# Side-chain replacements in a nanobody against a SnoaL-like protein

Target, a SnoaL-like domain-containing protein from the Bacteroidota/Chlorobiota group: MNLPKVVADLVEAQNRFDSVAYANCFSETALVFDEGKTHHGRKEIEHWIADSNERYKATMKPVGFEEKETESLLKAETSGNFEGSPIVLTYHLEIVDELIQSLKITG

Starting nanobody: EVQLVESGGGLVQPGRSLTLSCAASGFTFDDYLMGWYRQAPGKQRELVAAIQGGGLQYADSVKGRFTISRDNAKNSIYLQMNSLRPEDTALYYCAAIKLGFRIKAYWGQGTQVTVSS

The two are predicted to dock like this:
């Protein structure tokens, strides 16, 4: 599957639980929307994903990628230490200048 | 209190159809990924079908035979199972999964589907 480099890097970082590399895929002003909270900027995103990695050790297997006018959609089979795993999740990405400006994950 | 109540299971012959229903209460249905899982004897529970928003997913083994649907007004999901096979024999569970800071999953008690001659 042909993914934009920043998306491929995000998947690779997630799959090795590398929170620093994960956060570096985002712009300095990026937002991650996590139900109940918004994580703003690389440091908050790094902390968020480090906590998630500790809790779930989730891995991603890309199964689809679609570029739309205002966002990109990555569908990935997500496995981890959570009930209902594995399940395909949709990663809603805004990508500008090869950096992720926003991320929201849905089912 | 979150409750999920499955119905519609039974004993059927191969090639026949069943419709499973799951009535949900105690939460706003729209905010959850709703799905059907199944567990056959000696196997791990596996995803059969799931729906959230307009998104649908199916296990490869049921694609083209099973259809998940949702009725938000009745707070219910359904699984139409066509062309049933002996390997579809399992306890079928309705699930509601809230994705986010903490992943929470709620399960029904299950409804048995047995496909046998």

The site combines target strands (Asp34, Ile87 to Leu89, Thr106), a helix (Arg55, Tyr56) and loop residues (Glu35, Phe82 to Gly84, Gly107). All three CDRs and part of the nanobody framework touch it. Numbering runs sequentially along each chain, without an antibody scheme. All structures and outcomes are computed predictions, and none has been checked by experiment.

Design 1. Tyrosine in place of Gln52, with serine in place of Arg102, is predicted to diminish binding. Ser102 removes a positive charge near target Arg55, but Tyr52 loses the hydrogen bond to the backbone of target Gly107, and binder Leu33 and Ile103 lose some packing. The replacements' effects cannot be separated.

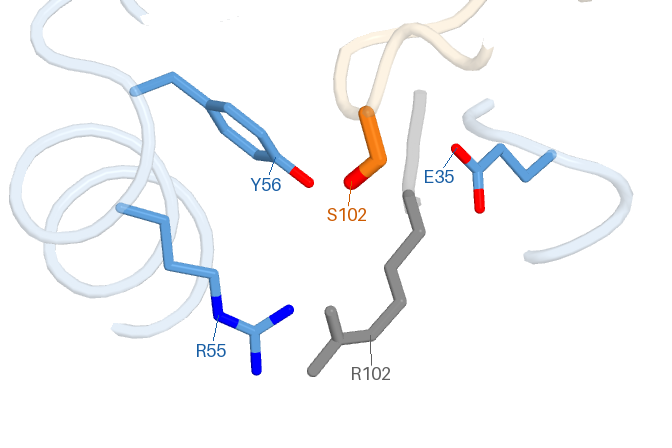
Serine (new, orange) in place of Arg102 (old, gray), with target Glu35, Arg55 and Tyr56 (blue). These views use one predicted model apiece and draw its polar contacts as dashes; some don't hold up in repeat predictions, and the text doesn't count them.

Design 2. With tyrosine in place of Gln52, glycine in place of Phe101 and phenylalanine in place of Arg102, predicted affinity decreases sharply. No reliable binding arrangement emerges, so contacts cannot identify the cause.

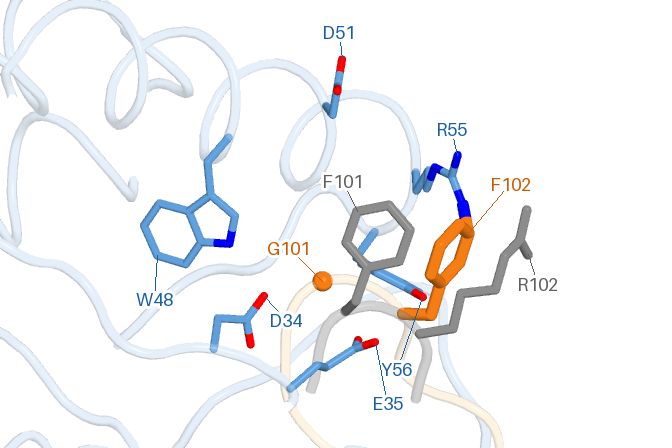
Glycine and phenylalanine in place of Phe101 and Arg102, near target Asp34, Trp48 and Tyr56.

Design 3. Methionine in place of Gly100, tyrosine in place of Phe101 and valine in place of Ile103 are together predicted to be very harmful. The original stretch hydrogen-bonds to target Asp34 and Tyr56 through its backbone; the variant cannot be placed with confidence.

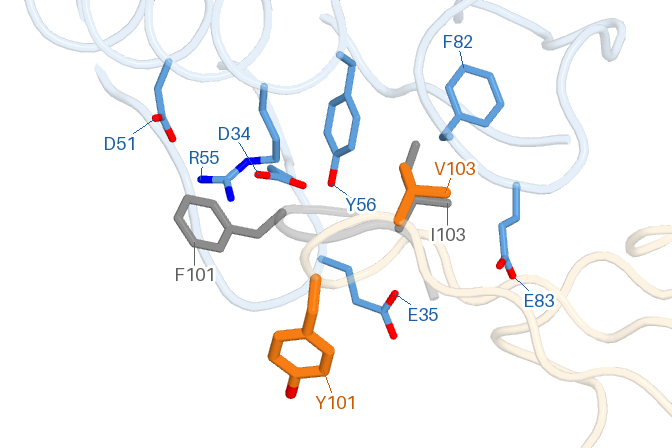
Tyrosine and valine in place of Phe101 and Ile103, overlaid on the earlier pose near target Asp34, Tyr56 and Phe82.

Design 4. Alanine in place of Gly100 underperforms in silico. Glycine only grazes target Asp34 and Glu35, whereas alanine rests against Glu35. That added contact does not explain the loss; the loop may need glycine's backbone freedom.

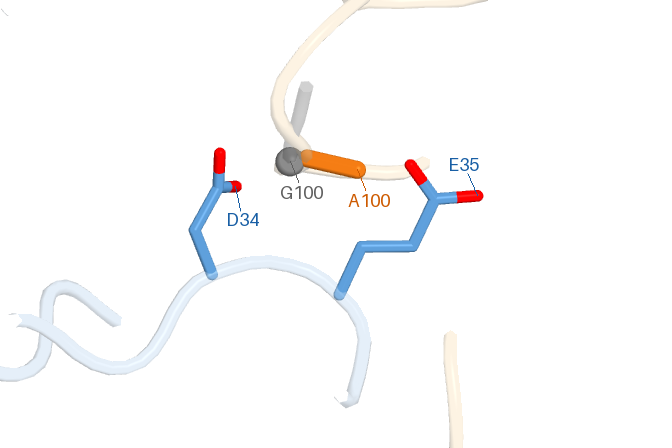
Alanine in place of Gly100, beside target Asp34 and Glu35.

Design 5. Proline in place of Leu99, phenylalanine in place of Arg102 and threonine in place of Ala105 are predicted to boost binding greatly. Where arginine faced the like charge of target Arg55, Phe102 lies against target Trp48, Asp51, Ser52 and Tyr56, a partly aromatic surface that plausibly suits a neutral ring. Pro99 trades target Leu89 for Ile105 and Gly107, and Thr105 adds a hydrogen bond to the backbone of target Glu83. No single replacement can be credited, and all three pass into the current lead.

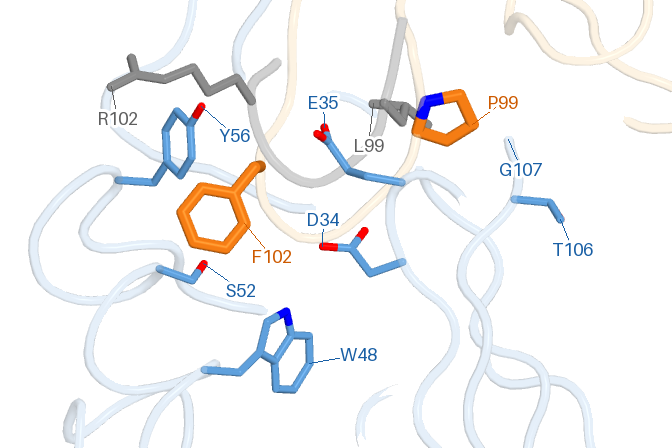
Phenylalanine and proline in place of Arg102 and Leu99, with target Trp48, Tyr56 and Thr106.

Design 6. With serine in place of Ala50, the nanobody is predicted to bind more weakly. Alanine brushes target Ile87, while serine finds no lasting partner. The cost may be indirect: binder Leu47 leaves target Ile87, and binder Gln52 moves from target Gly107 to Val88.

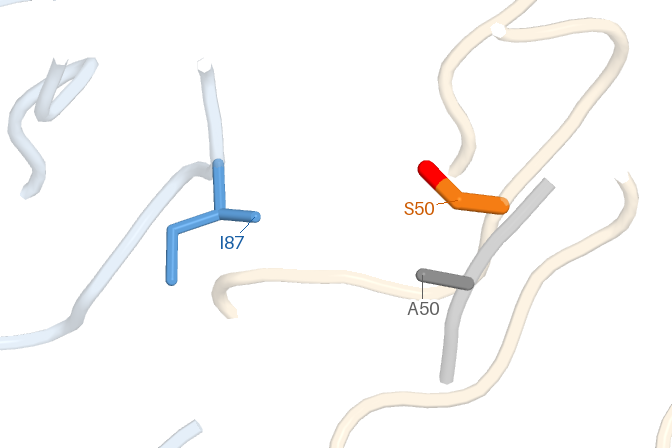
Serine in place of Ala50, near target Ile87.

Design 7. Tryptophan in place of Phe101 is predicted to be strongly harmful. The larger ring reaches target His39 but gives up target Val32, Ile49, Leu103 and Ile105, and the backbone hydrogen bond to target Ser52 disappears. Tryptophan is probably too bulky to sit as phenylalanine does.

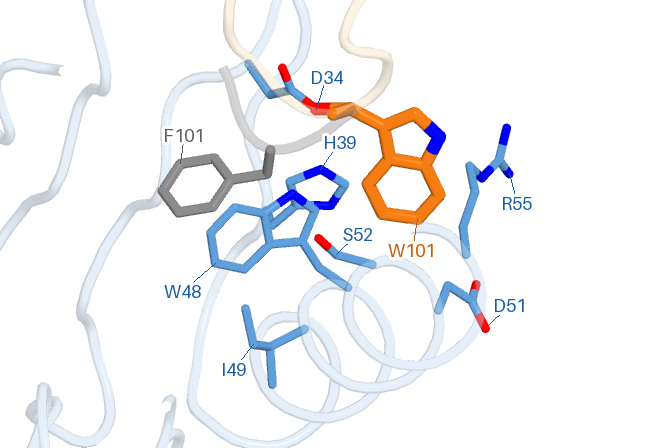
Tryptophan in place of Phe101, with target Asp34, His39, Trp48 and Ser52.

Design 8. Predicted affinity increases with glycine in place of Phe101. The ring's hydrophobic packing is gone, yet the backbone hydrogen bonds to target Asp34 and Ser52 remain, and binder Phe102 gains its own to Asp34. Backbone fit appears to matter more here than side-chain burial. This design becomes the current lead.

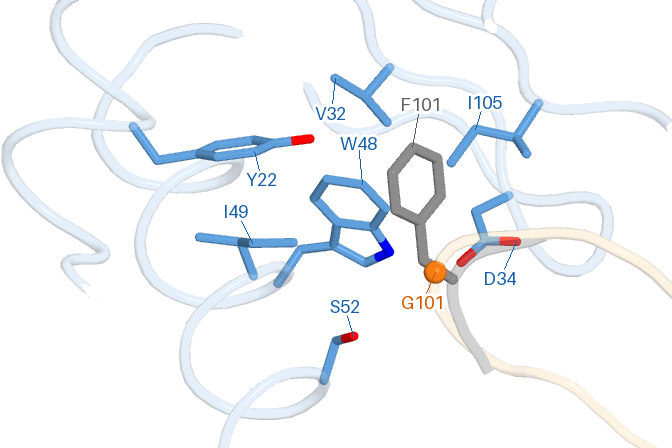
Glycine in place of Phe101, with target Val32, Asp34, Trp48 and Ser52.

Design 9. Valine in place of Leu33, aspartate in place of Gly100 and tyrosine in place of Phe102 together underperform badly in silico. Val33 keeps leucine's partners, but Asp100 brings a negative charge close to target Asp34. Tyr102 abandons target Trp48 and Tyr56 and touches only Arg55. Both the repulsion and the displaced ring could contribute.

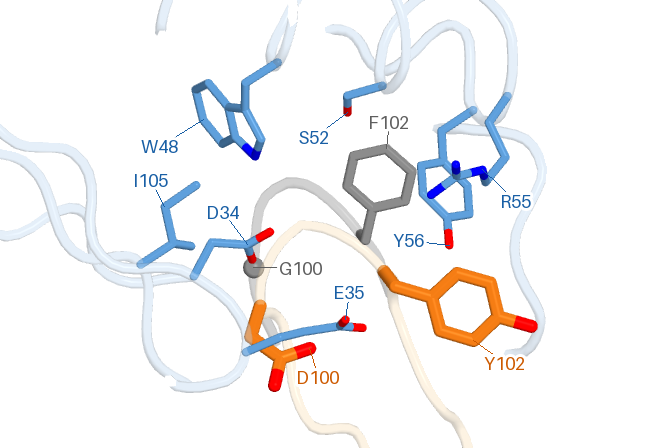
Tyrosine and aspartate in place of Phe102 and Gly100, with target Asp34, Trp48 and Arg55.

Design 10. Tyrosine in place of Gln57, with isoleucine in place of Phe102, is predicted to diminish binding severely. In the current lead, these positions hold target Val88 and the helix respectively. The variant yields no trustworthy complex, leaving each replacement's share unknown.

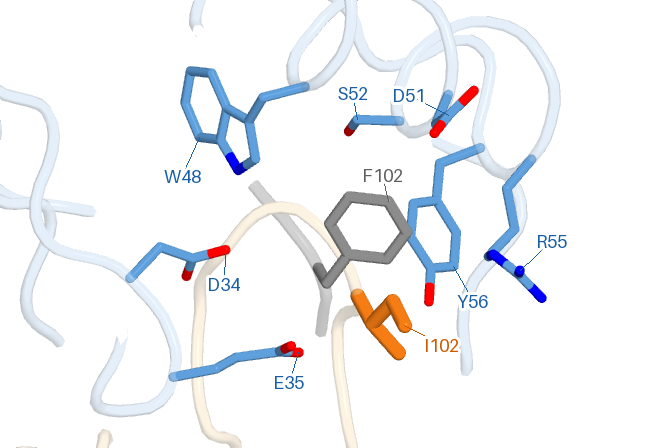
Isoleucine in place of Phe102, with target Trp48, Ser52 and Tyr56.

Design 11. Given only tyrosine in place of Gln52, the nanobody is predicted to bind much more weakly. Glutamine's hydrogen bond to target Gly107 is lost, and the ring settles on target Lys75 and Val88. Despite new contacts elsewhere, binder Leu47 and Gln57 release target Ile87, and Gln57 loses its hydrogen bond to Val88, suggesting a disturbed grip on this strand.

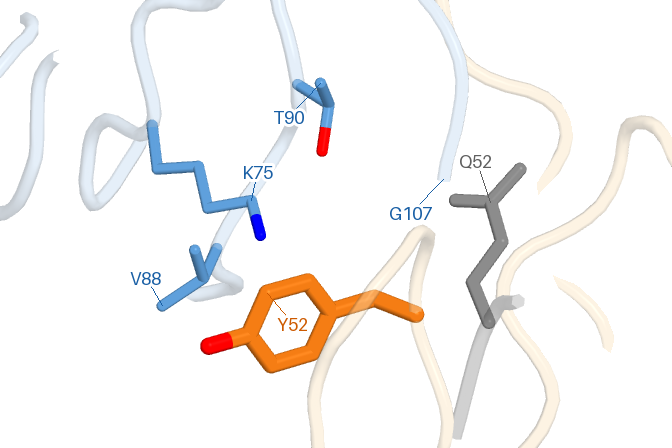
Tyrosine in place of Gln52, with the old binder overlaid on the new pose near target Lys75, Val88 and Gly107.

Design 12. Predicted affinity decreases steeply with tryptophan in place of Gln57. No dependable pose results. The bulky ring presumably cannot reproduce the slender amide's hydrogen bond to the backbone of target Val88.

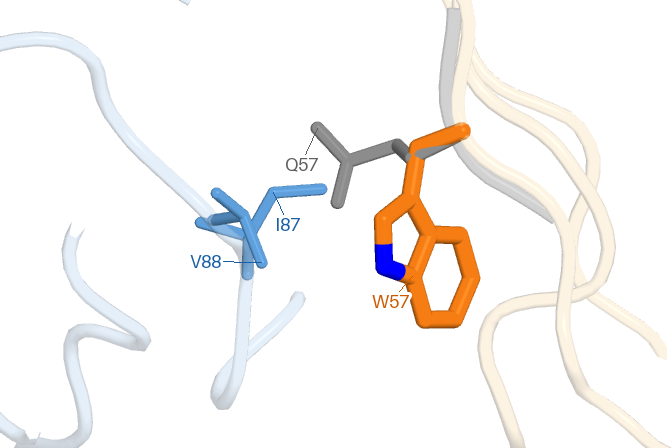
Tryptophan in place of Gln57, overlaid on the earlier pose beside target Ile87 and Val88.

Design 13. Tyrosine in place of Gln52, with aspartate in place of Gly55, is predicted to be helpful. Gly55 had no stable partner, whereas Asp55 forms a salt bridge with target Lys75. Tyr52 now lies on target Thr106 and Gly107, and the strand contacts survive. Only Asp55 distinguishes this from design 11, so the salt bridge may hold CDR2 in a position that accommodates the ring. Both replacements join the current lead.

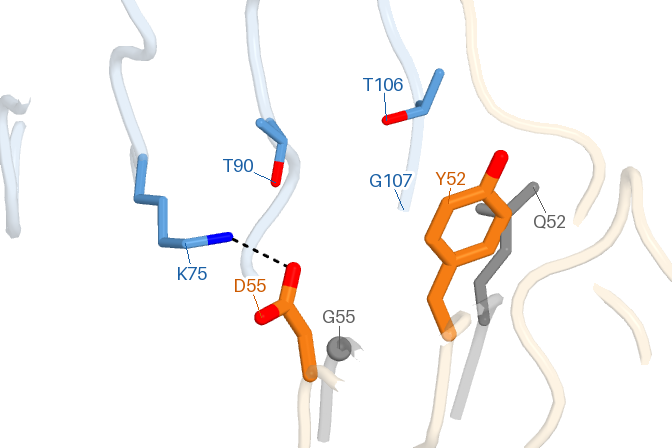
Tyrosine and aspartate in place of Gln52 and Gly55, with target Lys75, Thr106 and Gly107.

Design 14. Lysine in place of Phe102 is predicted to diminish binding. It retains target Glu35 and Tyr56 but loses Trp48, Asp51 and Ser52, and sets a positive charge beside target Arg55. Binder Ile103 also loses its hydrogen bond to target Tyr56. Repulsion and poorer packing probably both count.

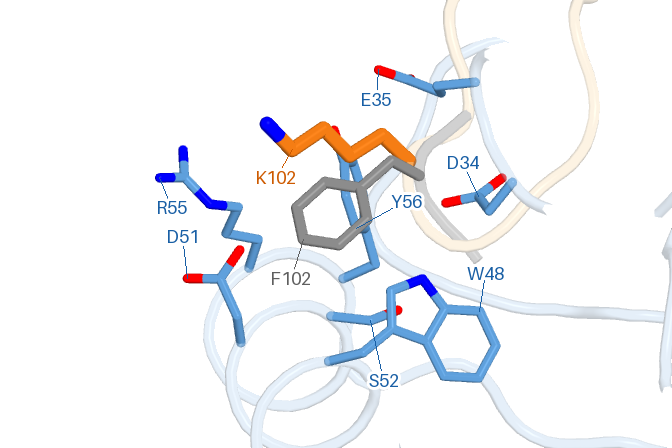
Lysine in place of Phe102, with target Glu35, Trp48, Arg55 and Tyr56.

Design 15. Aspartate in place of Leu33 is predicted to be highly harmful. Leucine covers target Ile87 and Gly107, while the variant has no credible placement. A short, charged side chain is likely a poor match for that hydrophobic isoleucine.

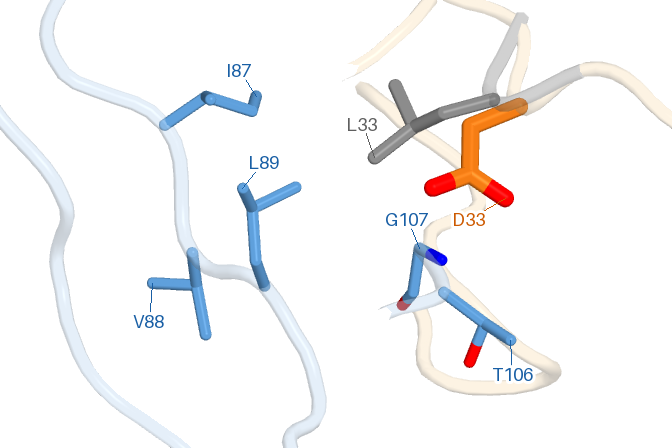
Aspartate in place of Leu33, overlaid on the earlier pose near target Ile87 and Gly107.

Design 16. Phenylalanine in place of both Leu33 and Tyr52 underperforms by a wide margin in silico. Phe33 keeps target Ile87 but loses Gly107, and Phe52 moves to target Lys75 and Val88. Binder Leu47 and Gln57 lose the same strand contacts as in design 11, which may explain the similar result.

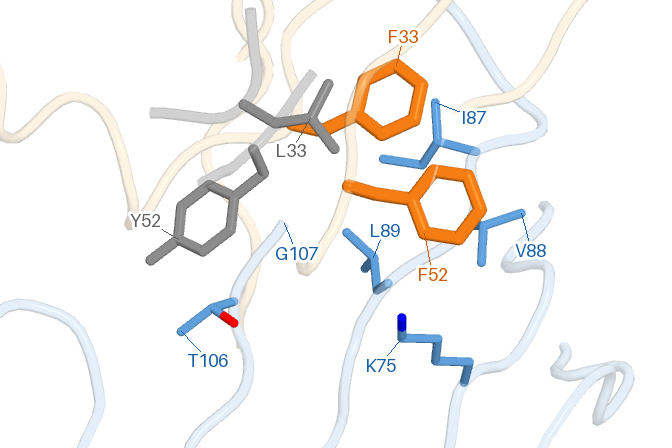
Phenylalanine in place of Leu33 and Tyr52, with target Lys75, Ile87, Val88 and Gly107.

Design 17. With phenylalanine in place of Leu33 and serine in place of Gly100, predicted affinity decreases greatly. Ser100 gains a hydrogen bond to target Glu35, but the nanobody shifts: its Phe33 and Tyr52 leave target Gly107, and its Leu47 leaves target Ile87. Phe33, shared with design 16, is a plausible cause, though it is never tested alone.

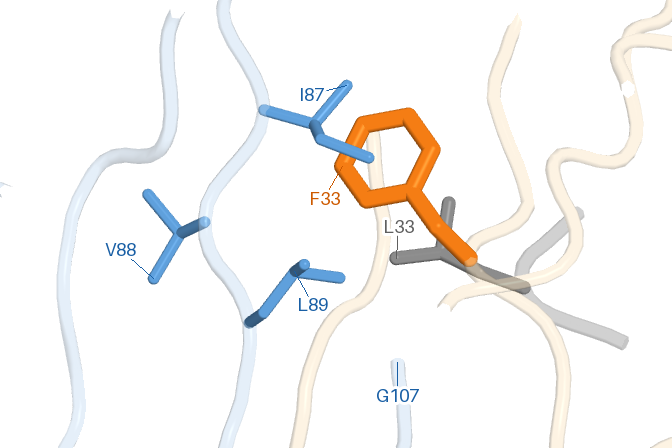
Phenylalanine in place of Leu33, with target Ile87, Val88, Leu89 and Gly107.

Design 18. Isoleucine in place of Thr105 is predicted to be harmful. Threonine hydrogen-bonds to the backbone of target Glu83, whereas isoleucine has no hydroxyl and leans on target Phe82 instead. The polar contact seems to be worth more.

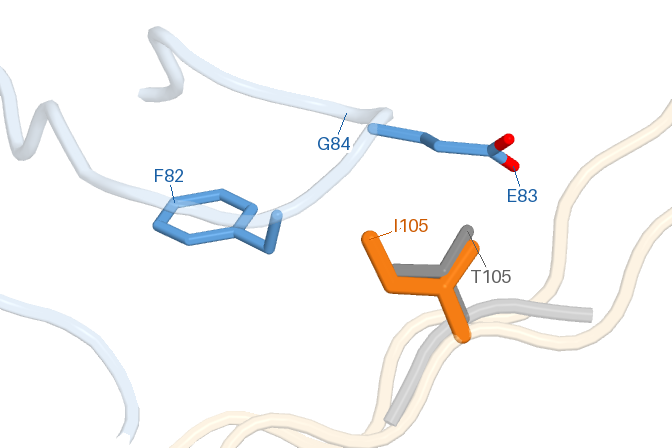
Isoleucine in place of Thr105, with target Phe82, Glu83 and Gly84.

The best overall is design 13, which far outperforms the starting nanobody in silico and has a confidently modelled interface. It carries Tyr52, Asp55, Pro99, Gly101, Phe102 and Thr105.

Final nanobody: EVQLVESGGGLVQPGRSLTLSCAASGFTFDDYLMGWYRQAPGKQRELVAAIYGGDLQYADSVKGRFTISRDNAKNSIYLQMNSLRPEDTALYYCAAIKPGGFIKTYWGQGTQVTVSS

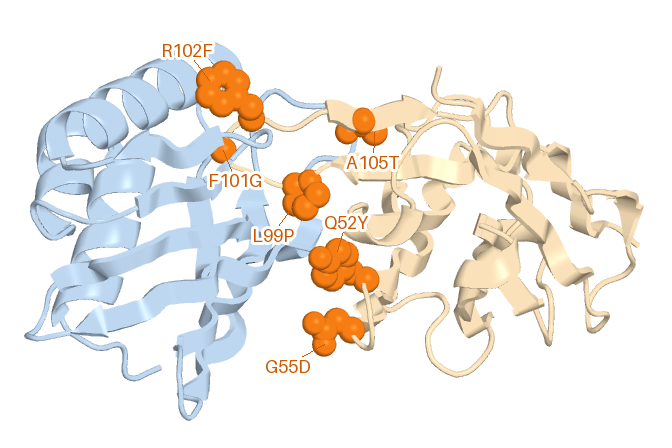
The final complex, with the target pale blue, the binder pale orange and side chains that differ from the start as orange spheres.

At the target helix, the predictions favor phenylalanine at binder position 102, against target Trp48 and Tyr56. They prefer glycines at 100 and 101, which seem to let the loop's backbone fit against target Asp34 and Ser52. Binder Pro99 and Ile103 supply flanking packing, while binder Thr105, Trp107 and Tyr37 hydrogen-bond to the target's Glu83 and Gly84 loop.

Along target Ile87 and Val88, they favor the binder's aliphatic Leu33 and Leu47, small Ala50 and hydrogen-bonding Gln57. Tyrosine at binder position 52 is favored only alongside Asp55, which pairs with target Lys75. They disfavor positive charge at binder position 102, tryptophan at 57 or 101, aspartate at 33 and isoleucine at 105. On the weaker evidence of combined replacements, they also argue against a ring at 33 and an acid at 100.